The target was an LptE family protein from Bacteroidota.

Target sequence: MEKLKNTILKTKSFVTTTPGTRFSYLLIAACLLSSSSCTLKFSGASLNPDMKTVSVQYFPNNAALVQPQLSQSLTEALKERLIGETGLSLVEQNGDLRFEGAITNYAVTPVAIQQDETAAMNRLTVTIHVKFINNVDEKLSYESNFMRYEDYASTSDLAAVEDQLIKSINEQLVEDIFNKAVVNW

Starting minibinder sequence: PELTEEEFKALMREMQPYMTLEDRRIMRKVYLIAFGGNYSEEEYEEAKRTFKETLAKLLEKALAAQ

Co-folded model of the target and the binder:
């Protein structure tokens, strides 16, 4: 009697202290990992076979501070990601998936200013506005802002590092744009 | 075992705090192969292996954060 009662109490305490949804997903993950890859199946394919083309509008730079290569670099990076990661054909306009938008901010601000006069950091920030239209499944359409930044040493001239920072920022922005459009998790 | 699209997405939401940017790119590619329907059988089998490898890494991170 006492051993059974103690077992019940321990079980209740464990259940009440463990988040149910997190515990359930950890169990699901463990079950998936214990299975052979040959037995794992993904079911319920949801991508519409009518979804064949994508178009990307040139992203004009509407920011007060103009960097000449930013619009072209961002636009081409998004096109390259779409071609490389999807089976969609790139078209000039009116694709089944459409990306439109603009660069709305391009700014440098100081960060991490220190009393000892050693290198403070500067932050290059890029903000974009994106309108994504999915003509096959409009529930996946969105209109959102995305912001990414890179920090650099204040002892460096922006012109000397700018291309590298823009490349890194654009990779992050393209990741945000594409993730929200395709997976939405 | 069988994993539906909605179950896949729910699992990714639970693992998202532990994912690097590269992990997100990897799982997005797995998602597109698994549920997109226009990939070879070889790509599908590789996607399953990649899914399990990446999920194991994420589960290890999630357990360490407990």
């Amino acid at each position: 009697m006492e051993k059974l009662k103690n077992t019940i109490l321990k079980t209740k305490s464990f259940v009440t202290t463990t988040p149910g949804t997190r515990f359930s997903y950890l169990l699901i993950a463990a079950c998936l990992l214990s299975s052979s890859s040959c037995t794992l199946k993904f079911s319920g394919a949801s991508l519409n076979p009518d979804m064949k083309t994508v178009s990307v509008q040139y992203f004009p730079n509407n920011a007060a501070l103009v960097q000449p290569q930013l619009s072209q670099s961002l636009t081409e990076a998004l096109k390259e990601r779409l071609i490389g990661e999807t089976g969609l054909s790139l078209v000039e306009q009116n694709g089944d998936l459409r990306f439109e938008g603009a660069i709305t901010n391009y700014a440098v601000t100081p960060v991490a200013i220190q009393q000892d006069e050693t290198a403070a950091m500067n932050r290059l920030t890029v903000t974009i506005h994106v309108k994504f239209i999915n003509n096959v499944d409009e529930k996946l359409s969105y209109e959102s802002n995305f912001m990414r930044y890179e920090d650099y040493a204040s002892t460096s001239d922006l012109a000397a590092v700018e291309d590298q920072l823009i490349k890194s920022i654009n990779e992050q922005l393209v990741e945000d744009i594409f993730n929200k459009a395709v997976v939405n998790w | 075992p069988e994993l539906t699209e909605e179950e896949f997405k729910a699992l990714m939401r639970e693992m998202q705090p532990y994912m690097t940017l590269e992990d997100r790119r990897i799982m997005r590619k797995v998602y597109l192969i698994a549920f997109g329907g226009n990939y070879s059988e070889e790509e599908y089998e590789e996607a399953k292996r990649t899914f399990k490898e990446t999920l194991a890494k994420l589960l290890e991170k999630a357990l360490a954060a407990q």

All structures and binding outcomes described here were computed predictions, not measurements.

## Design 1

The starting binder, the first incumbent, had no reliable placement on the target. It received R25E and M27A in helix 2, and L55R and L59I in helix 3. The set was predicted to underperform the incumbent. Placement remained uncertain, so no contacts could explain the decline.

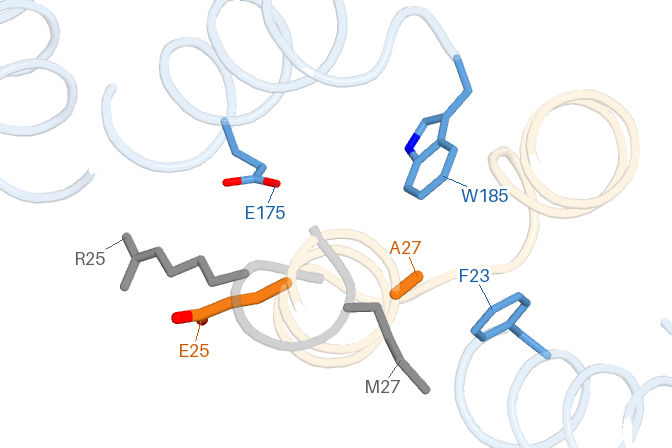
R25E and M27A near target Phe23, Glu175 and Trp185, with the old binder laid onto the new pose (old side chains gray, new ones orange, target residues blue). The close-ups each come from a single predicted structure, whose polar contacts are dashed; the text follows the consensus of the predictions, so the two can differ.

## Design 2

E5M and Y18F in helix 1, V30Q in helix 2 and L59G in helix 3 replaced residues with no established contacts. The binder was now expected to bind less readily. It still lacked a dependable pose, leaving the cause unknown, and the starting sequence stayed.

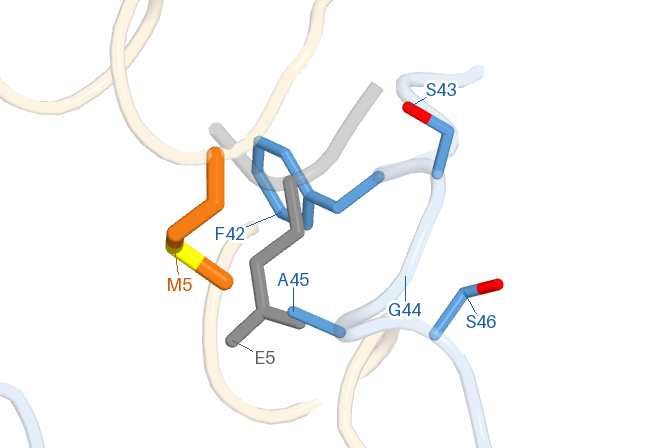
E5M beside the target stretch from Phe42 to Ser46.

## Design 3

L21H, L32Y and A34M changed helix 2 of the still unplaced binder, and Q66E changed its last residue. The predicted call was reduced binding. Again no trustworthy interface emerged to suggest why, and the replacements were dropped.

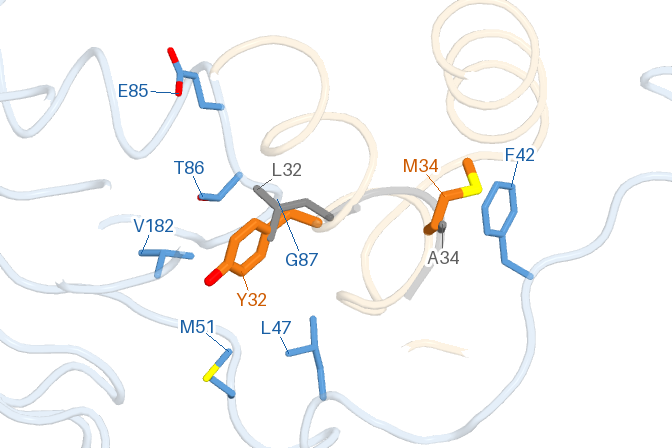
L32Y and A34M with target Phe42, Leu47, Glu85 and Val182.

## Design 4

E5I in helix 1 and L59F in helix 3 were made at positions with no known partners. The computed change in binding was an increase, and this design became the incumbent.

The binder now had a defined pose. Its Ile5 formed a backbone-to-backbone hydrogen bond with target Ser43 and rested against Ser46, while its Phe59 lay on target Thr11, Leu26, Ala29 and Leu33. Added nonpolar surface at either site may have settled the binder, but neither replacement was tested alone.

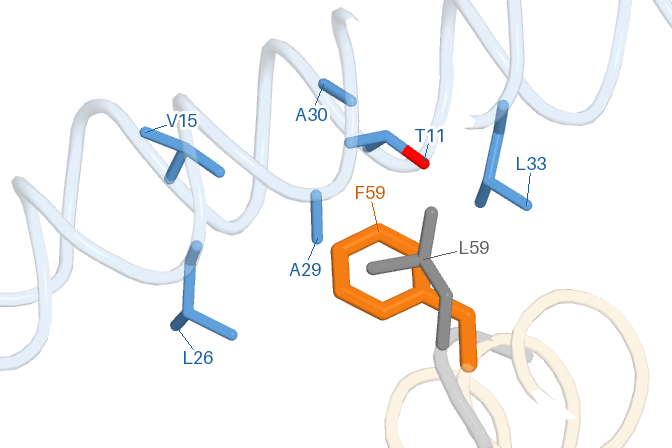
L59F among target Thr11, Leu26, Ala29 and Leu33.

## Design 5

The replacements were P1S and K52R. Pro1, in the binder's short strand, had touched target Ser35, Thr39 and Leu40 and paired with the Lys41 backbone. Lys52, in binder helix 3, had touched target Leu33 and Ser37 and hydrogen-bonded to the Ser35 backbone. Together they left the predicted interaction about as it was, and were not kept.

Ser1 paired with the backbones of target Thr39 and Lys41, and Arg52 bonded to those of target Leu32, Leu33 and Ser35. Binder Lys48 lost its bond to target Cys38, possibly offsetting the additions.

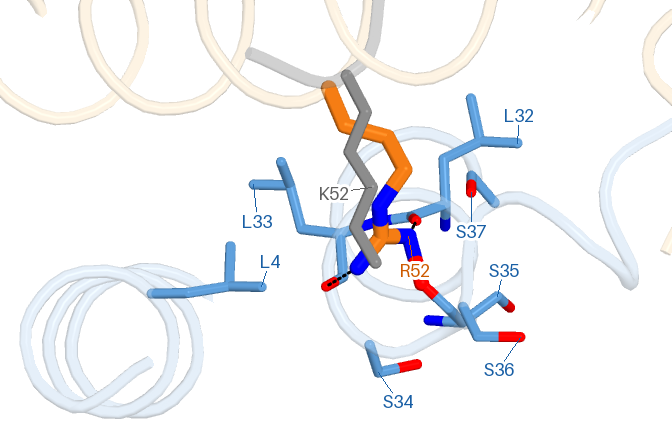
K52R alongside target Leu32, Leu33, Ser35 and Ser37.

## Design 6

This design combined L3I, E7Q, F59L and Q66A. In the binder's strand, Leu3 had touched target Leu32 and Phe42 and paired with Lys41 and Ser43. Binder Glu7 had no lasting partner, Phe59 covered the patch around target Leu33, and terminal Gln66 met target Phe14. Against the incumbent, the prediction was roughly equivalent, so nothing changed hands.

Ile3 and Ala66 preserved the old contacts, while Gln7 grazed target Ile28 and Leu59 only brushed target Leu26 and Leu33. The intact strand pairing may explain the tolerance, and an aromatic ring at binder position 59 appeared dispensable here.

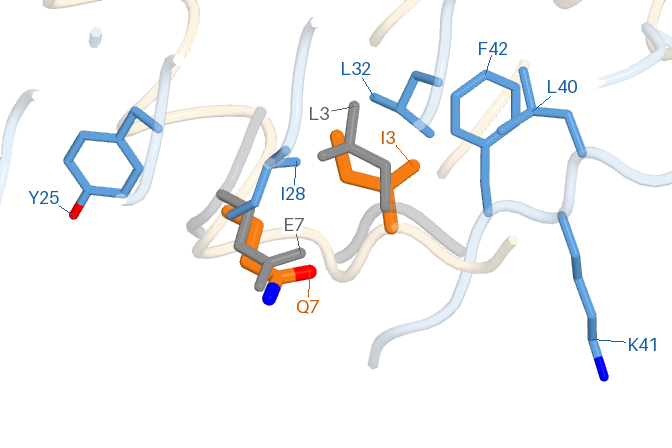
L3I and E7Q with target Ile28, Leu32, Lys41 and Phe42.

## Design 7

R28S, K52R and A56T came together. Arg28, in binder helix 2, had formed salt bridges with target Glu85 and Glu175, bonded to Asn179 and touched Phe178, Val183 and Trp185, but sat near the like-charged Arg81. Binder Lys52 lay by target Leu33, Ser35 and Ser37, and binder Ala56 grazed that leucine. The set was predicted to outperform the incumbent and replaced it.

Ser28 hydrogen-bonded to target Glu175, and binder Arg24 gained a salt bridge with target Asp176. Arg52 bonded to the target backbone at Leu33 and Ser35, while Thr56 remained marginal. Relief of crowding or charge repulsion at position 28 was a plausible cause, though not an isolated one.

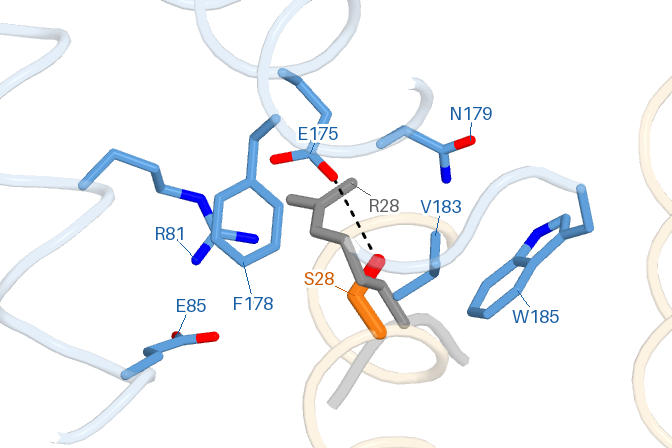
R28S facing target Arg81, Glu85, Glu175 and Asn179.

## Design 8

Y18W, R24Y, K48Y and L55W placed large aromatics across the binder's three helices. Tyr18 had skimmed target Arg22, and Arg24 had bridged to target Asp176, near Glu175 and Arg148. Binder Lys48 had bonded to the target backbone at Ser37 and Leu40 and touched Phe42, while binder Leu55 rested on target Leu32 and Leu33.

The binder was now predicted to bind far less readily, and the set was discarded. No reliable pose survived. Lost polar bonds or excess bulk could have been responsible.

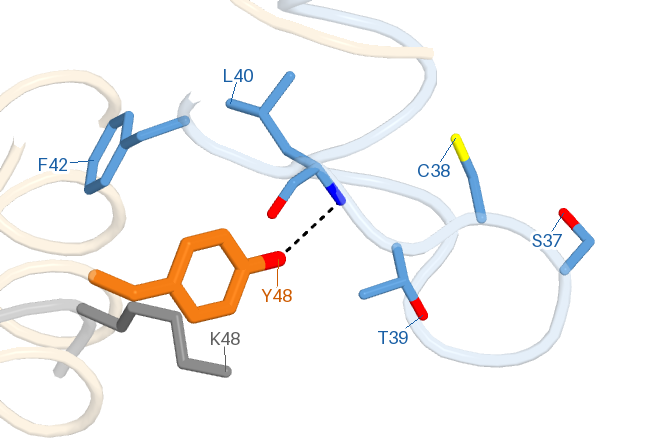
K48Y near target Ser37, Leu40 and Phe42.

## Design 9

Y31I was paired with K48Y. Tyr31, in binder helix 2, had lain against target Leu47, Val183 and Trp185, and binder Lys48 held the target backbone at Ser37 and Leu40. The predicted call was sharply reduced binding, and the incumbent stayed.

The binder again could not be placed with confidence. Sharing K48Y with the previous design suggested that a rigid ring could not stand in for lysine's flexible hydrogen-bond donor, although losing Tyr31 may also have mattered.

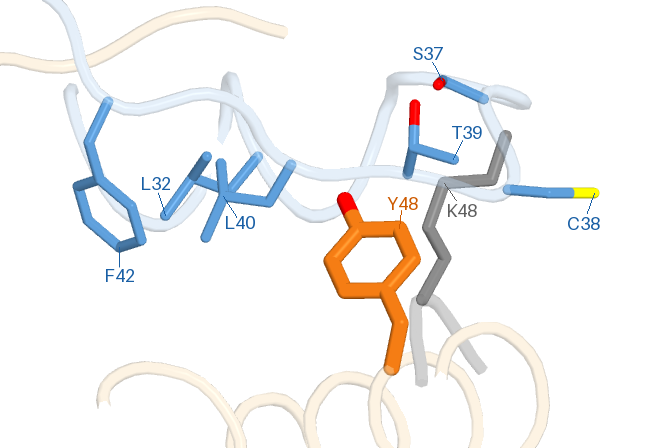
K48Y with target Leu32 and the stretch from Ser37 to Leu40.

## Design 10

The binder received K29H in helix 2, with T56V and F59L in helix 3. Lys29 had lightly touched target Glu85, Thr56 had grazed target Leu33, and Phe59 had covered target Leu26, Ala29, Ala30 and Leu33. The computed change in binding was essentially none, and the set was not adopted.

His29 hydrogen-bonded to target Glu85, Val56 met target Thr7 and Leu33, and Leu59 retained target Ala29 and Leu33. The nonpolar patch seemed to accept more than one hydrophobic arrangement.

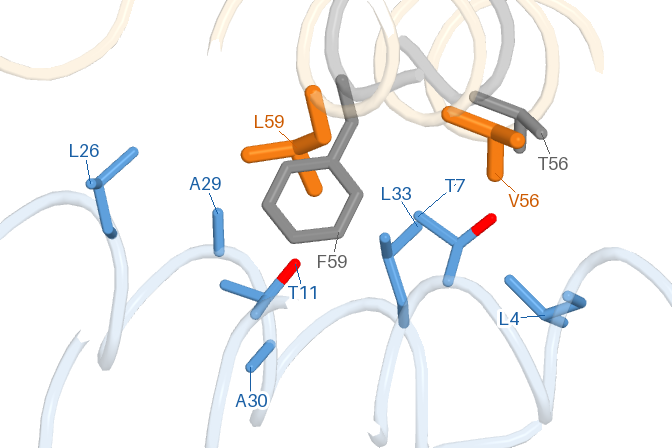
F59L and T56V with target Thr7, Leu26, Ala29 and Leu33.

## Design 11

The replacements were E14Y and S28Q. Glu14, in binder helix 1, had formed a salt bridge with target Arg22 and touched Tyr25, while binder Ser28 bonded to target Glu175. The pair weakened the modelled interaction and was dropped.

Tyr14 lay against target Arg22, Tyr25 and Leu26, bonding to the Arg22 backbone. Gln28 bonded to target Arg81 and Asn179 and touched Phe178, Val183 and Trp185. Elsewhere, binder Glu2 and Glu7 reached target Lys12. These additions apparently did not repay the lost salt bridge or the lost serine bond.

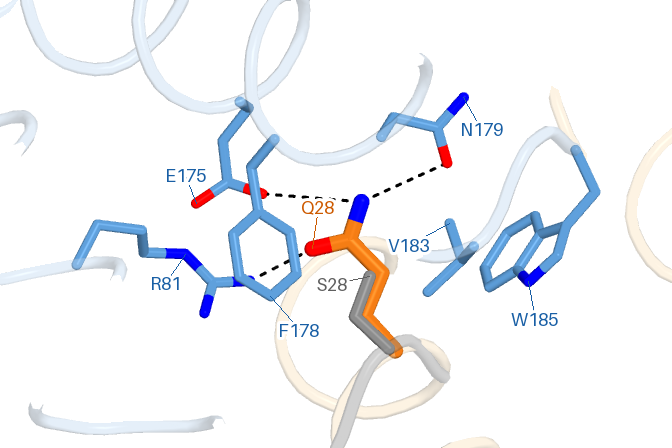
S28Q among target Arg81, Glu175, Asn179 and Trp185.

## Design 12

P1S returned alongside R25K. Binder Pro1 had touched target Leu32, Ser35, Thr39 and Leu40 and paired with Lys41. Arg25, in binder helix 2, had bridged to target Glu175 while lying near Arg81. Against the incumbent, the prediction was better, and both replacements were carried forward.

Ser1 extended the backbone pairing to target Thr39, and Lys25 bridged to target Glu171. Binder Lys29 settled onto target Glu85, while binder Lys48 lost its bond to target Ser37. Since P1S had earlier belonged to a neutral pair, reduced repulsion from target Arg81 was a reasonable but unproven explanation.

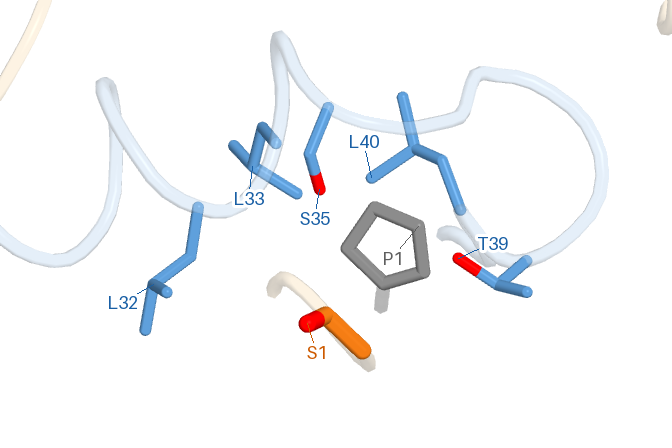
P1S beside target Leu32, Ser35, Thr39 and Leu40.

## Design 13

K9Y and A34R changed binder helices 1 and 2. Lys9 had rested on target Trp185, and Ala34 on target Phe42. The pair was predicted to underperform the incumbent by a wide margin and was rejected.

The pose became uncertain. A long, charged arginine may have fitted poorly where alanine met an aromatic ring, or tyrosine may have disturbed packing at the target's C-terminus.

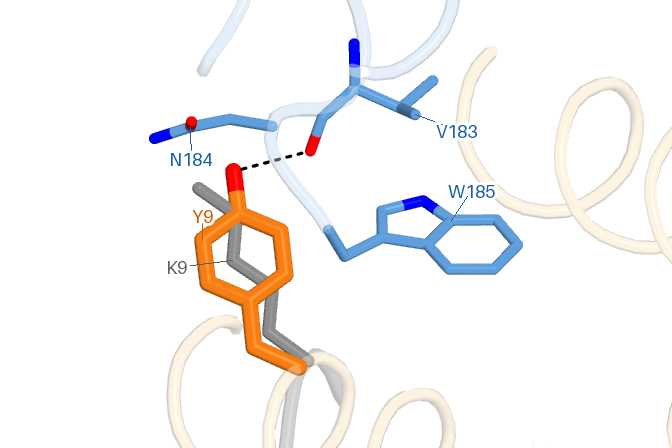
K9Y next to target Val183, Asn184 and Trp185.

## Design 14

F8W and Q16E in helix 1 accompanied E22K and K29W in helix 2. Binder Phe8 had touched target Phe42, Gln16 had grazed target Trp185, Glu22 had no persistent partner, and Lys29 lay on target Glu85. The binder was now expected to bind more readily, and it became the incumbent.

Trp8 spanned target Phe42, Val183 and Trp185, and Glu16 hydrogen-bonded to that tryptophan. Binder Lys22 stayed free, and Trp29 kept the contact with target Glu85. Binder Lys9 and Arg24 gained contacts along the target's last residues, although binder Arg13 lost its bond to target Asn184. A closer fit around this C-terminus probably helped, but no single replacement could be credited.

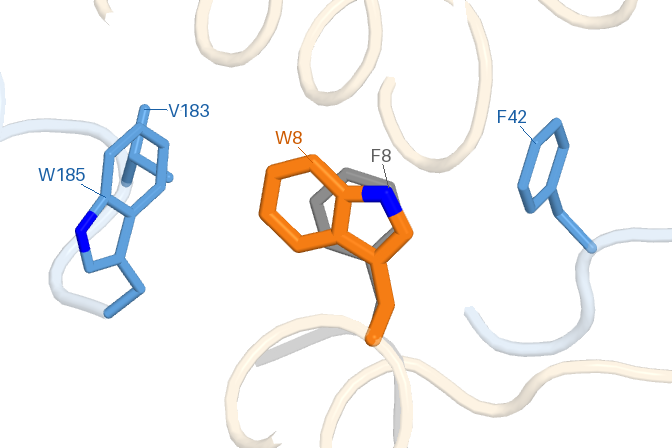
F8W with target Phe42, Val183 and Trp185.

## Design 15

E7Q in helix 1 and I33V in helix 2 replaced binder residues without stable target contacts. They left the predicted interaction essentially alone and were not retained. Neither new side chain engaged the target, as might be expected of mild changes outside the interface.

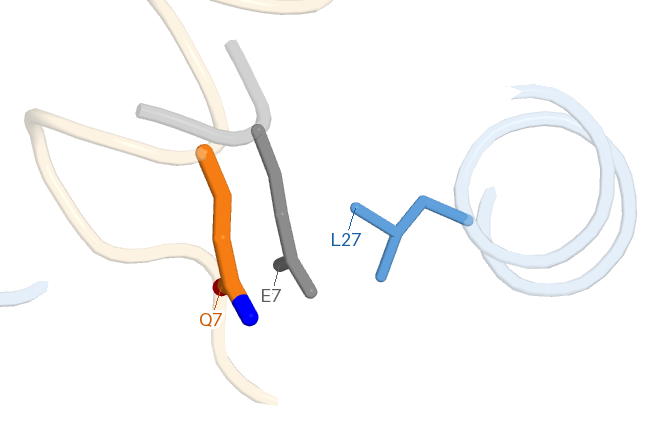
E7Q shown with target Leu27.

## Design 16

This design carried K9E, E14S, L32F and F59T. In binder helix 1, Lys9 had bonded to the target backbone at Val183 and Asn184 and touched Trp185, and Glu14 had bridged to target Arg22. Binder Leu32 lay on target Glu85, and binder Phe59 on target Leu26, Ala29 and Leu33. The computed change in binding was a large decrease, so the incumbent stood.

Glu9 contacted only target Asn184, Ser14 traded the salt bridge for contact with target Tyr25, and Thr59 scarcely reached its patch. Binder Glu16 also lost its bond to target Trp185. Phe32 nestled among target Leu47, Thr86, Phe178, Val182 and Val183, but this either failed to offset the losses or itself shifted the fit.

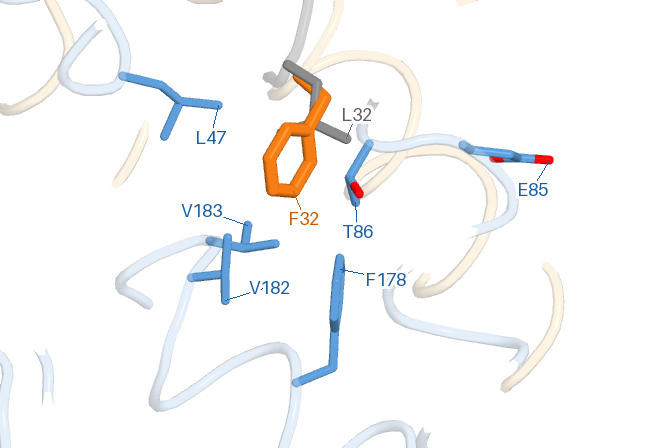
L32F among target Leu47, Glu85, Phe178 and Val183.

## Design 17

E7Q in helix 1 was combined with D23E in helix 2, where neither original residue consistently met the target. Against the incumbent, the prediction was about equivalent, and the pair was left out. Gln7 touched target Ile28, binder Glu23 stayed free, and binder Arg24 slipped off target Trp185. These shifts were probably minor or cancelled out.

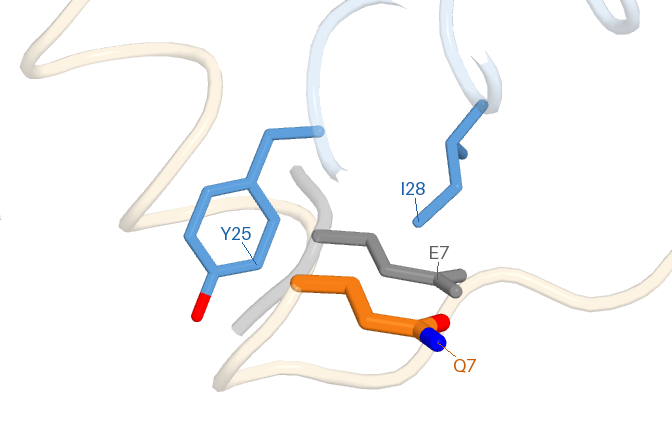
E7Q near target Tyr25 and Ile28.

## The final design

Design 14 was the best overall, with a confidently modelled interface and far better predicted binding than the start. It carried P1S, E5I, F8W, Q16E, E22K, R25K, R28S, K29W, K52R, A56T and L59F.

Final sequence: SELTIEEWKALMREMEPYMTLKDRKIMSWVYLIAFGGNYSEEEYEEAKRTFRETLTKLFEKALAAQ

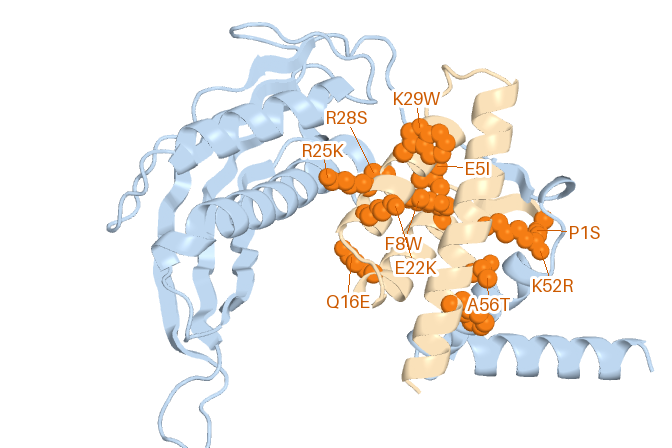
The whole final complex, with the target pale blue, the binder pale orange and side chains that differ from the start as orange spheres.

## What the predictions favored

The predictions favored a binder whose N-terminus paired with the target backbone at Thr39, Lys41 and Ser43, using serine at position 1, leucine or isoleucine at 3, and isoleucine at 5. Target Phe42 was surrounded by binder Trp8, Phe35, Tyr44, Phe51 and the small Ala34. Nearby, the flexible donors Lys48 and Arg52 of the binder held the target backbone, while phenylalanine or leucine at 59 suited the patch around target Ala29 and Leu33.

Around target Trp185, the favored binder offered a large aromatic at 8, lysine at 9 and a hydrogen-bonding glutamate at 16. Complementary charges joined binder Glu14 to target Arg22 and binder Arg24 to target Asp176. Serine at 28 and lysine at 25 were preferred near target Glu175 and Glu171, although the lysine's salt bridge was absent from the final model.

The changes to avoid, all inferred from combined replacements, were tyrosine at binder position 48, tyrosine or glutamate at 9, arginine at 34, long side chains at 28, a small polar residue at 59, and loss of Glu14, Arg24 or Tyr31. Extra packing did not improve predicted binding when it came at the cost of the polar anchors at 9, 14 or 28.